Client: My target is subunit IIA of a PTS sugar transporter from Pseudomonadota. The site spans helices, strands and the loops beside them.

Target sequence: MRLLDYLDPALIELHLPGTTKREILANLVSLLVAQGTVPSRADLLDSLLEREGLGSTGIGHGVAIPHGRCAVLEQPAIVFARSDAEVDFDSIDGLPTRIFFLLVAPDNGGNEHLHLLAKVARLMRDAATRAKLLDCERPEQVLELFGTQDPA

Starting minibinder: MSYFDEFLELAEKHSSKYMDEFGNLVILAQEVVDAKDKDKEYLEKLKKQFKKTLKLFVKENPGDGKEIAKEALKLVKKILAEGDQ

Consultant: Every structure and binding outcome here comes from prediction, and nothing is measured. Each mutant is compared with the template, meaning the best design so far.

Client: What does E12N+I27F do to the binder?

Consultant: It is predicted to be severely damaging. N12 loses the hydrogen bond to target H115, and the binder shifts. I27 lies against target I59, I65 and L117, whereas F27 meets A118, A121 and R122, suggesting the ring cannot fit the original space.

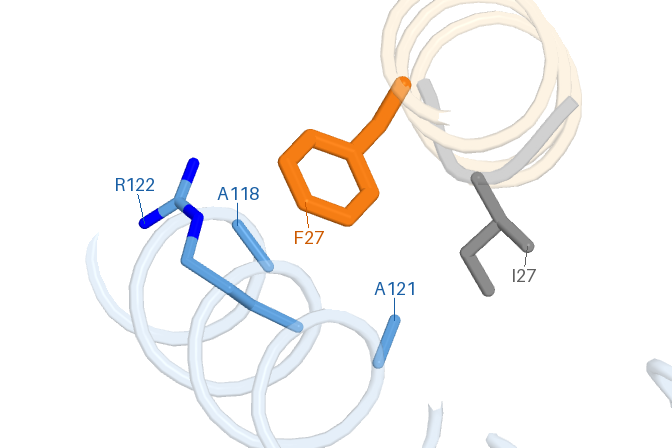
I27F beside target A118, A121 and R122, with the old side chain gray, the new orange and target residues blue. Here and below, any dashes link polar atoms that lie close in one sampled model; the text goes by what most predictions agree on, which may be fewer bonds.

Client: And D34E+L46M?

Consultant: This pair is predicted to be very damaging. E34 reaches target R122 as well as R125, and M46 stays on target I92. Binder S15 loses its hydrogen bond to target N111, but the contacts hardly explain so large a drop.

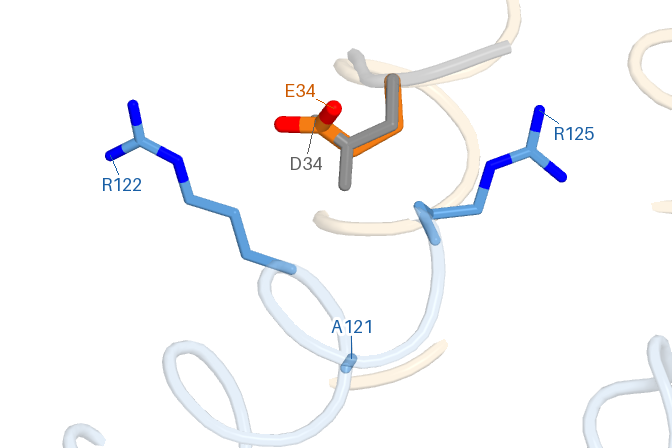
D34E with target A121, R122 and R125.

Client: How about M19V+Q49F?

Consultant: It is predicted to be strongly damaging. M19 touches target R69, D107, G110 and H113, while the shorter valine keeps only R69 and H113. That loss may outweigh F49 adding target G55 to its I92 contact.

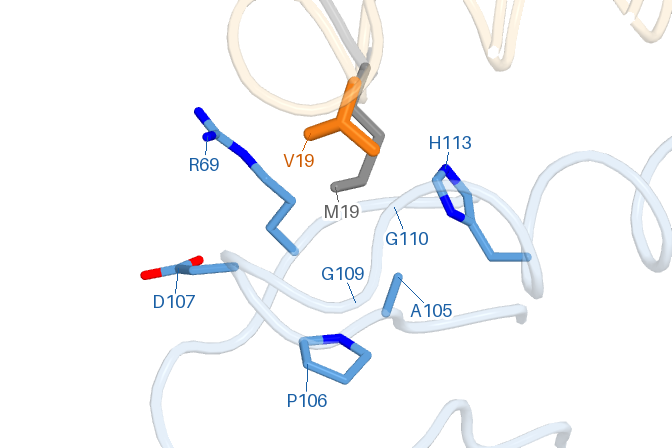
M19V with target R69, D107, G110 and H113.

Client: What of G23F+Y42W?

Consultant: That mutant is predicted to be damaging. F23 puts a ring against target L114, L117 and A118, perhaps causing the accompanying shift of the binder. W42 loses tyrosine's hydrogen bond to the target I59 backbone and its contact with H61.

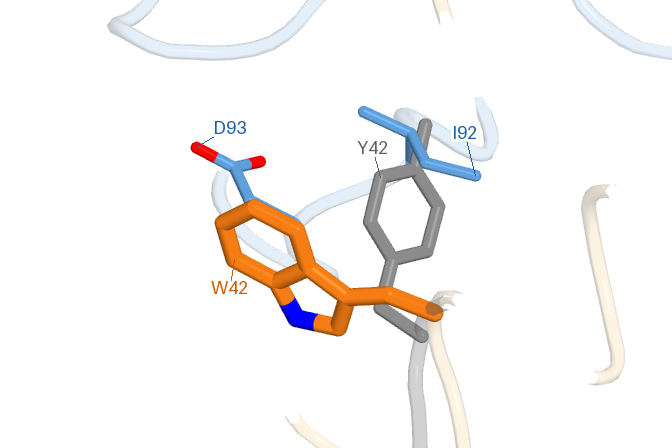
Y42W with target I92 and D93.

Client: And I27V+L28K?

Consultant: These changes are predicted to be damaging. V27 trades target I65 for A121, and K28 hydrogen-bonds to the target S56 backbone. The binder moves, however, and losses such as M19 leaving target R69 may cancel the gain.

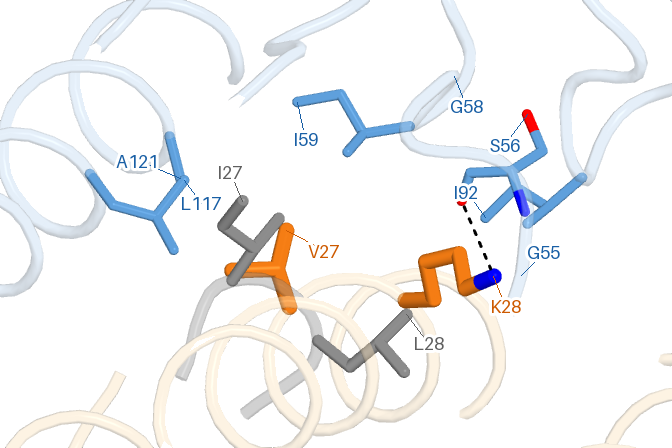
I27V+L28K with target S56, I59, I92, L117 and A121.

Client: How does E12Q+L56R fare?

Consultant: It is predicted to be highly damaging, for no obvious local reason. Q12 keeps target N111 and H115, while R56 keeps target L54 and adds a hydrogen bond to the G53 backbone. Added positive charge might suit this arginine-rich site poorly.

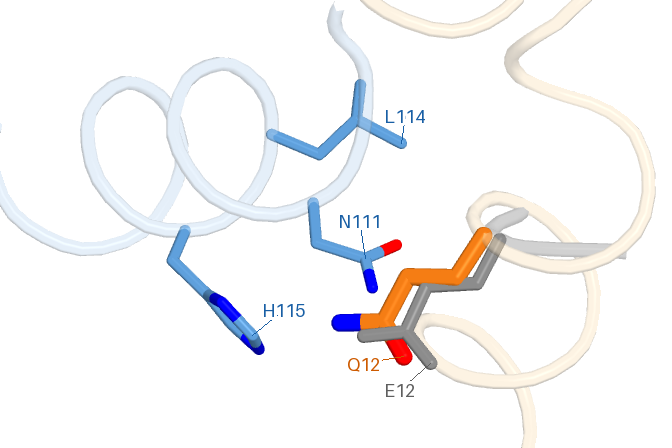
E12Q with target N111, L114 and H115.

Client: What about A11E+L46F?

Consultant: The combination is predicted to be severely damaging. A11 grazes target L114, a hydrophobic neighbor unlikely to welcome a charge, and E11 finds no lasting partner. F46 keeps target I92, but the binder repositions and E12 loses its bond to target H115.

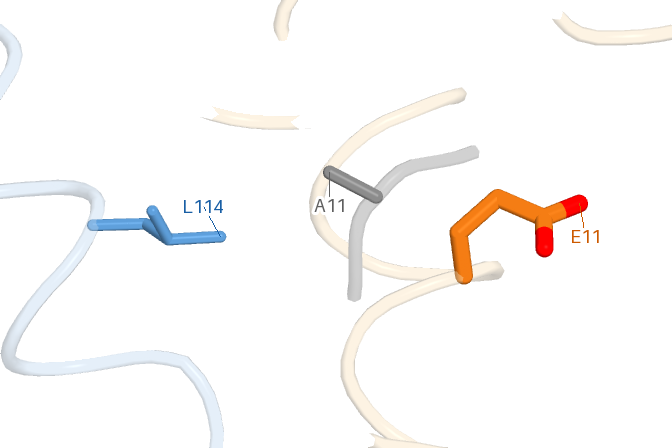
A11E with target L114.

Client: And N24Q+V26L?

Consultant: Although conservative, they are predicted to be very damaging. Q24 keeps the hydrogen bond to target R51 but swaps H67 for the S56 backbone. L26 touches target L114 besides A118, which binder F4 leaves. The longer side chains may disturb a close fit.

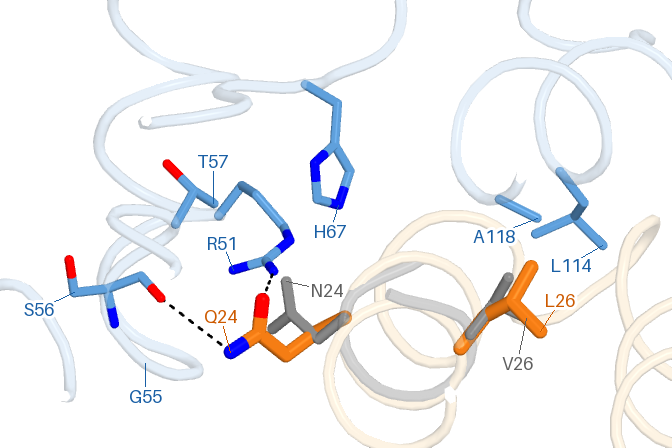
N24Q+V26L with target R51, S56, H67, L114 and A118.

Client: What happens with M19F+K45L?

Consultant: This mutant is predicted to be advantageous and becomes the template. F19 keeps target R69 and H113 while exchanging D107 and G110 for G68 and A105, so its ring may sit better against the strands. L45 rests on target D93, which lysine only brushed. Either change could be responsible.

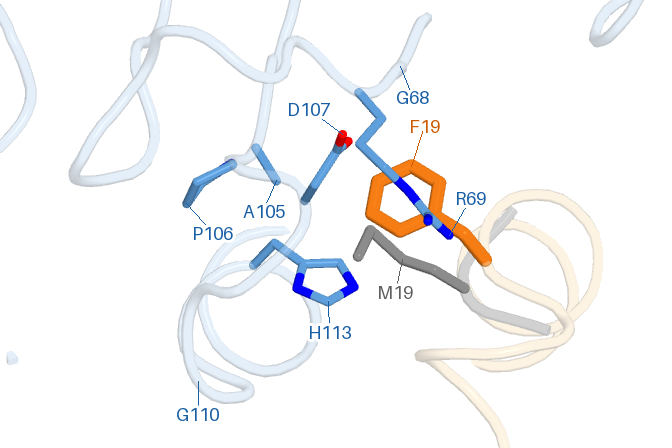
M19F with target G68, R69, A105 and H113.

Client: And L45I+L56V?

Consultant: They are predicted to be tolerated, with no real gain, so the template stays. I45 adds target I92 to D93, while the shorter V56 loses target L54. The effects may be small or may offset each other.

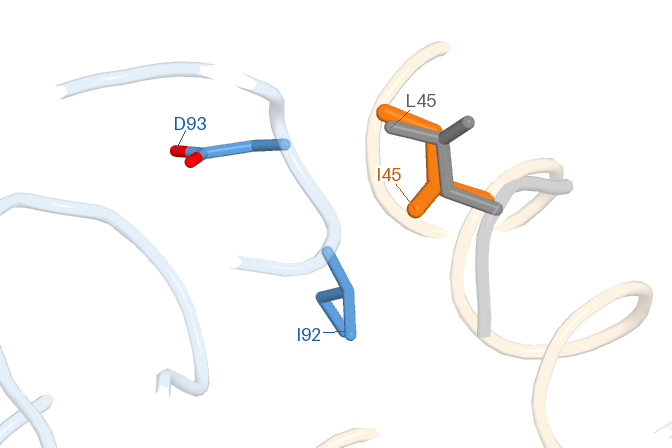
L45I with target I92 and D93.

Client: How about F22M+G23S?

Consultant: The pair is predicted to be advantageous and is carried into the template. M22, like phenylalanine, only skims target L114. S23 adds a light touch on target H113, and binder L8 and E12 now meet target L114. Subtle repacking is plausible, though the contacts leave the cause uncertain.

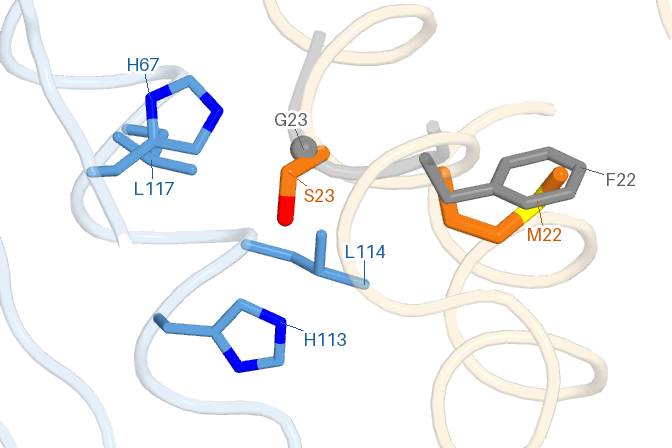
F22M+G23S with target H67, H113, L114 and L117.

Client: What does S23G+D84N do?

Consultant: It is predicted to be damaging. G23 gives up the light contact with target H113. Binder position 84 has no stable partner in either form, so losing serine is the likelier cause.

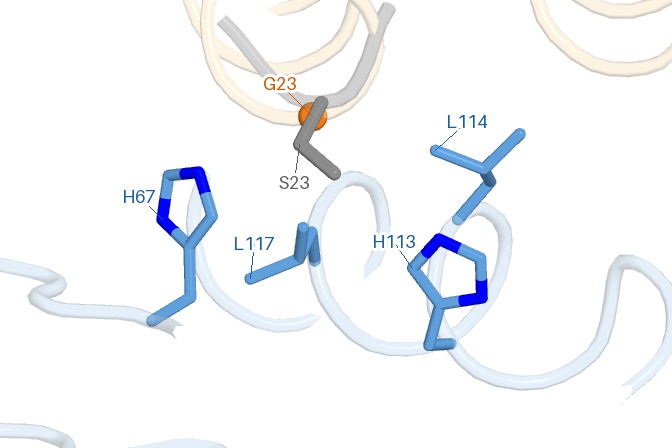
S23G with target H67, H113, L114 and L117.

Client: And S23G+N24F?

Consultant: Together they are predicted to be tolerated, leaving the template unchanged. F24 loses the hydrogen bond to target R51 but spreads across R51, L54, G55, S56, T57 and H67. That broad packing may compensate for the missing serine.

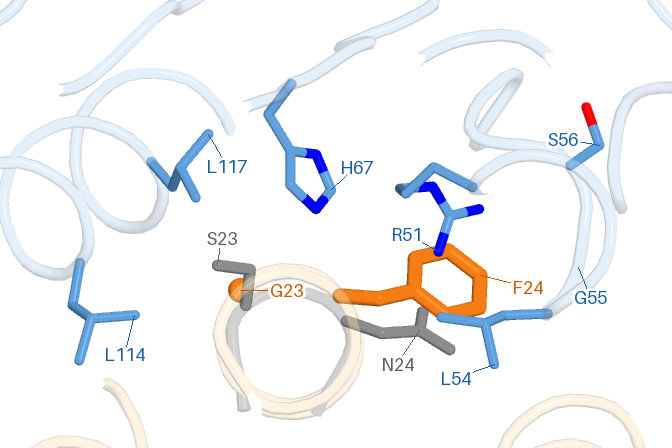
S23G+N24F with target R51, L54, G55, S56 and H67.

Client: What of D39E+L46E?

Consultant: This mutant is predicted to be damaging. Both glutamates replace faint contacts with salt bridges to target R125, as binder E31 also pairs with it, but Y42 loses its bond to the target I59 backbone. Acids crowding one arginine may bring little benefit.

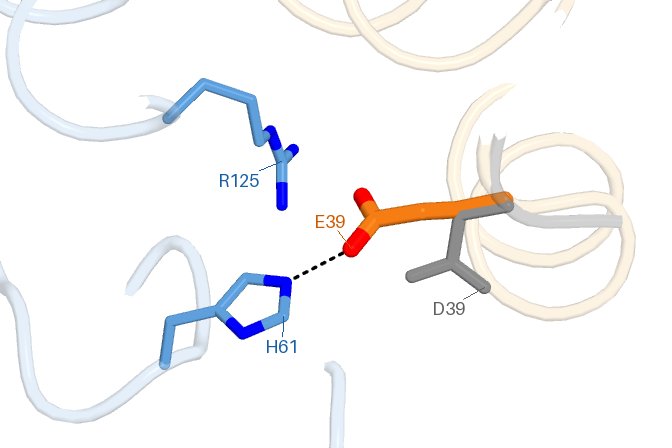
D39E with target H61 and R125.

Client: How does M22A+Y42F fare?

Consultant: It is predicted to be tolerated, and the template is retained. A22 still grazes target L114. F42 cannot hydrogen-bond to target I59 but keeps H61, I92 and R125, suggesting the ring matters more than the hydroxyl.

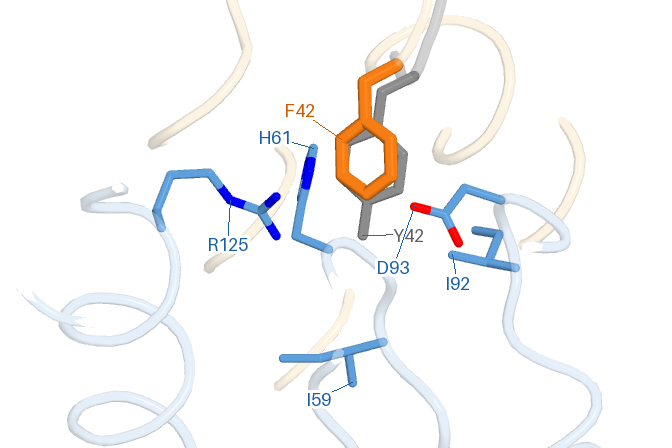
Y42F with target I59, H61, I92 and R125.

Client: And A11K+F19Y?

Consultant: That is predicted to be severely damaging, and no reliable binding arrangement emerges, so the new contacts are unknown. The hydroxyl might crowd F19's place by target G68 and A105, or lysine might sit badly beside target L114.

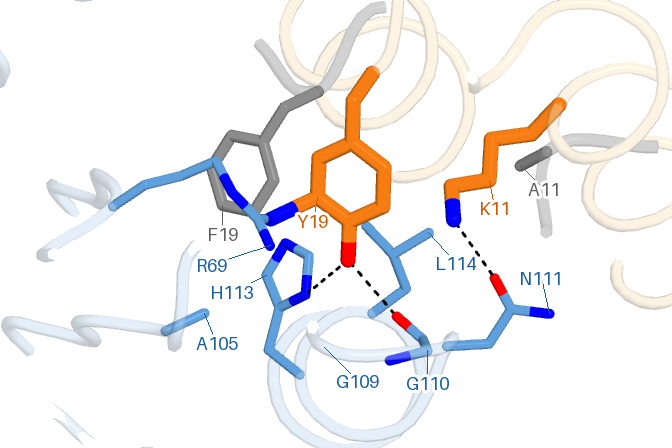
A11K+F19Y with target R69, A105, H113 and L114.

Client: What about A35R+L45F?

Consultant: These are predicted to be strongly damaging. R35 hydrogen-bonds to target H61, but replaces an alanine near target R125, which binder K38 now approaches, suggesting repulsion. F45 keeps target I92 and loses D93.

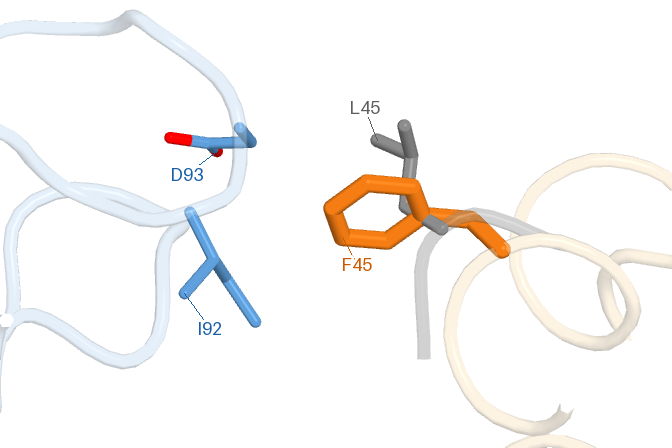
L45F with target I92 and D93.

Client: And S15N+V33K?

Consultant: The changes are predicted to be tolerated but are not carried forward. N15 keeps serine's hydrogen bond to target H113 and adds one to N111. Binder position 33 makes no lasting contact either way.

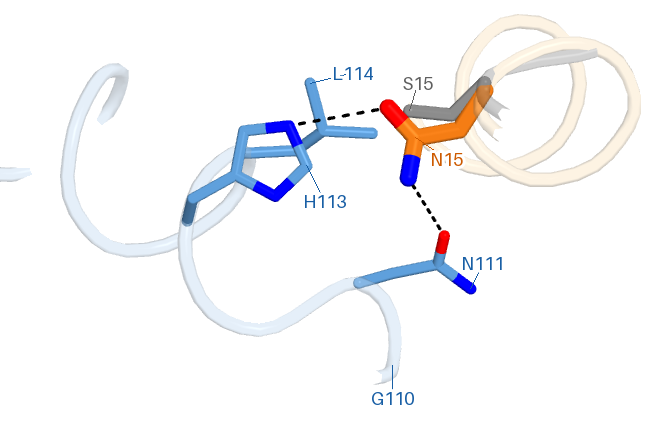
S15N with target N111, H113 and L114.

Client: What happens with F4D+S23A?

Consultant: It is predicted to be highly damaging. D4 exchanges packing on target A118 for a salt bridge to R122, perhaps a poor trade if exposed to water. A23 no longer brushes target H113, and binder S15 loses its hydrogen bond there. The two effects cannot be separated.

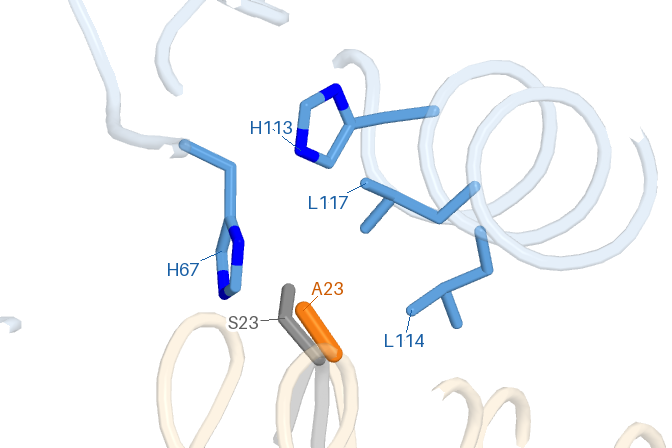
S23A with target H67, H113, L114 and L117.

Client: Which design comes out best?

Consultant: The one carrying M19F+F22M+G23S+K45L, which is predicted to improve on the start and has a confidently modelled interface.

Its sequence: MSYFDEFLELAEKHSSKYFDEMSNLVILAQEVVDAKDKDKEYLELLKKQFKKTLKLFVKENPGDGKEIAKEALKLVKKILAEGDQ

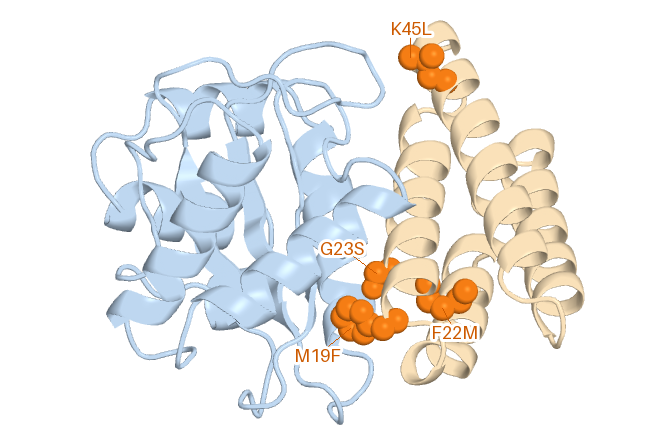
The final complex, with the target pale blue, the binder pale orange and side chains that differ from the start as orange spheres.

Client: So what does this target want from a binder?

Consultant: Since the changes come in pairs, single-position preferences are inferences. On the binder's second helix, the predictions favor phenylalanine at 19 against target G68, R69, A105 and H113, a small serine at 23, and isoleucine at 27 on target L117. Binder V26 and Q30 cover target A118, while E31 and D34 lie by target R125. N24 hydrogen-bonds to target R51, though phenylalanine also appears acceptable there.

On the third helix, they favor tyrosine or phenylalanine at 42 by target H61 and I92, and leucine or isoleucine at 45 by target I92 and D93. On the first, they favor keeping F4 on target A118, E12 bonded to target H115, and a small polar residue at 15 for target H113.

Mutants with charges at binder 4 or 11, large rings at 23, 27 or 45, valine or tyrosine at 19, or arginine at 35 or 56 all fare worse in the predictions. An extra hydrogen bond or salt bridge is no assurance of improvement, especially when existing packing is lost.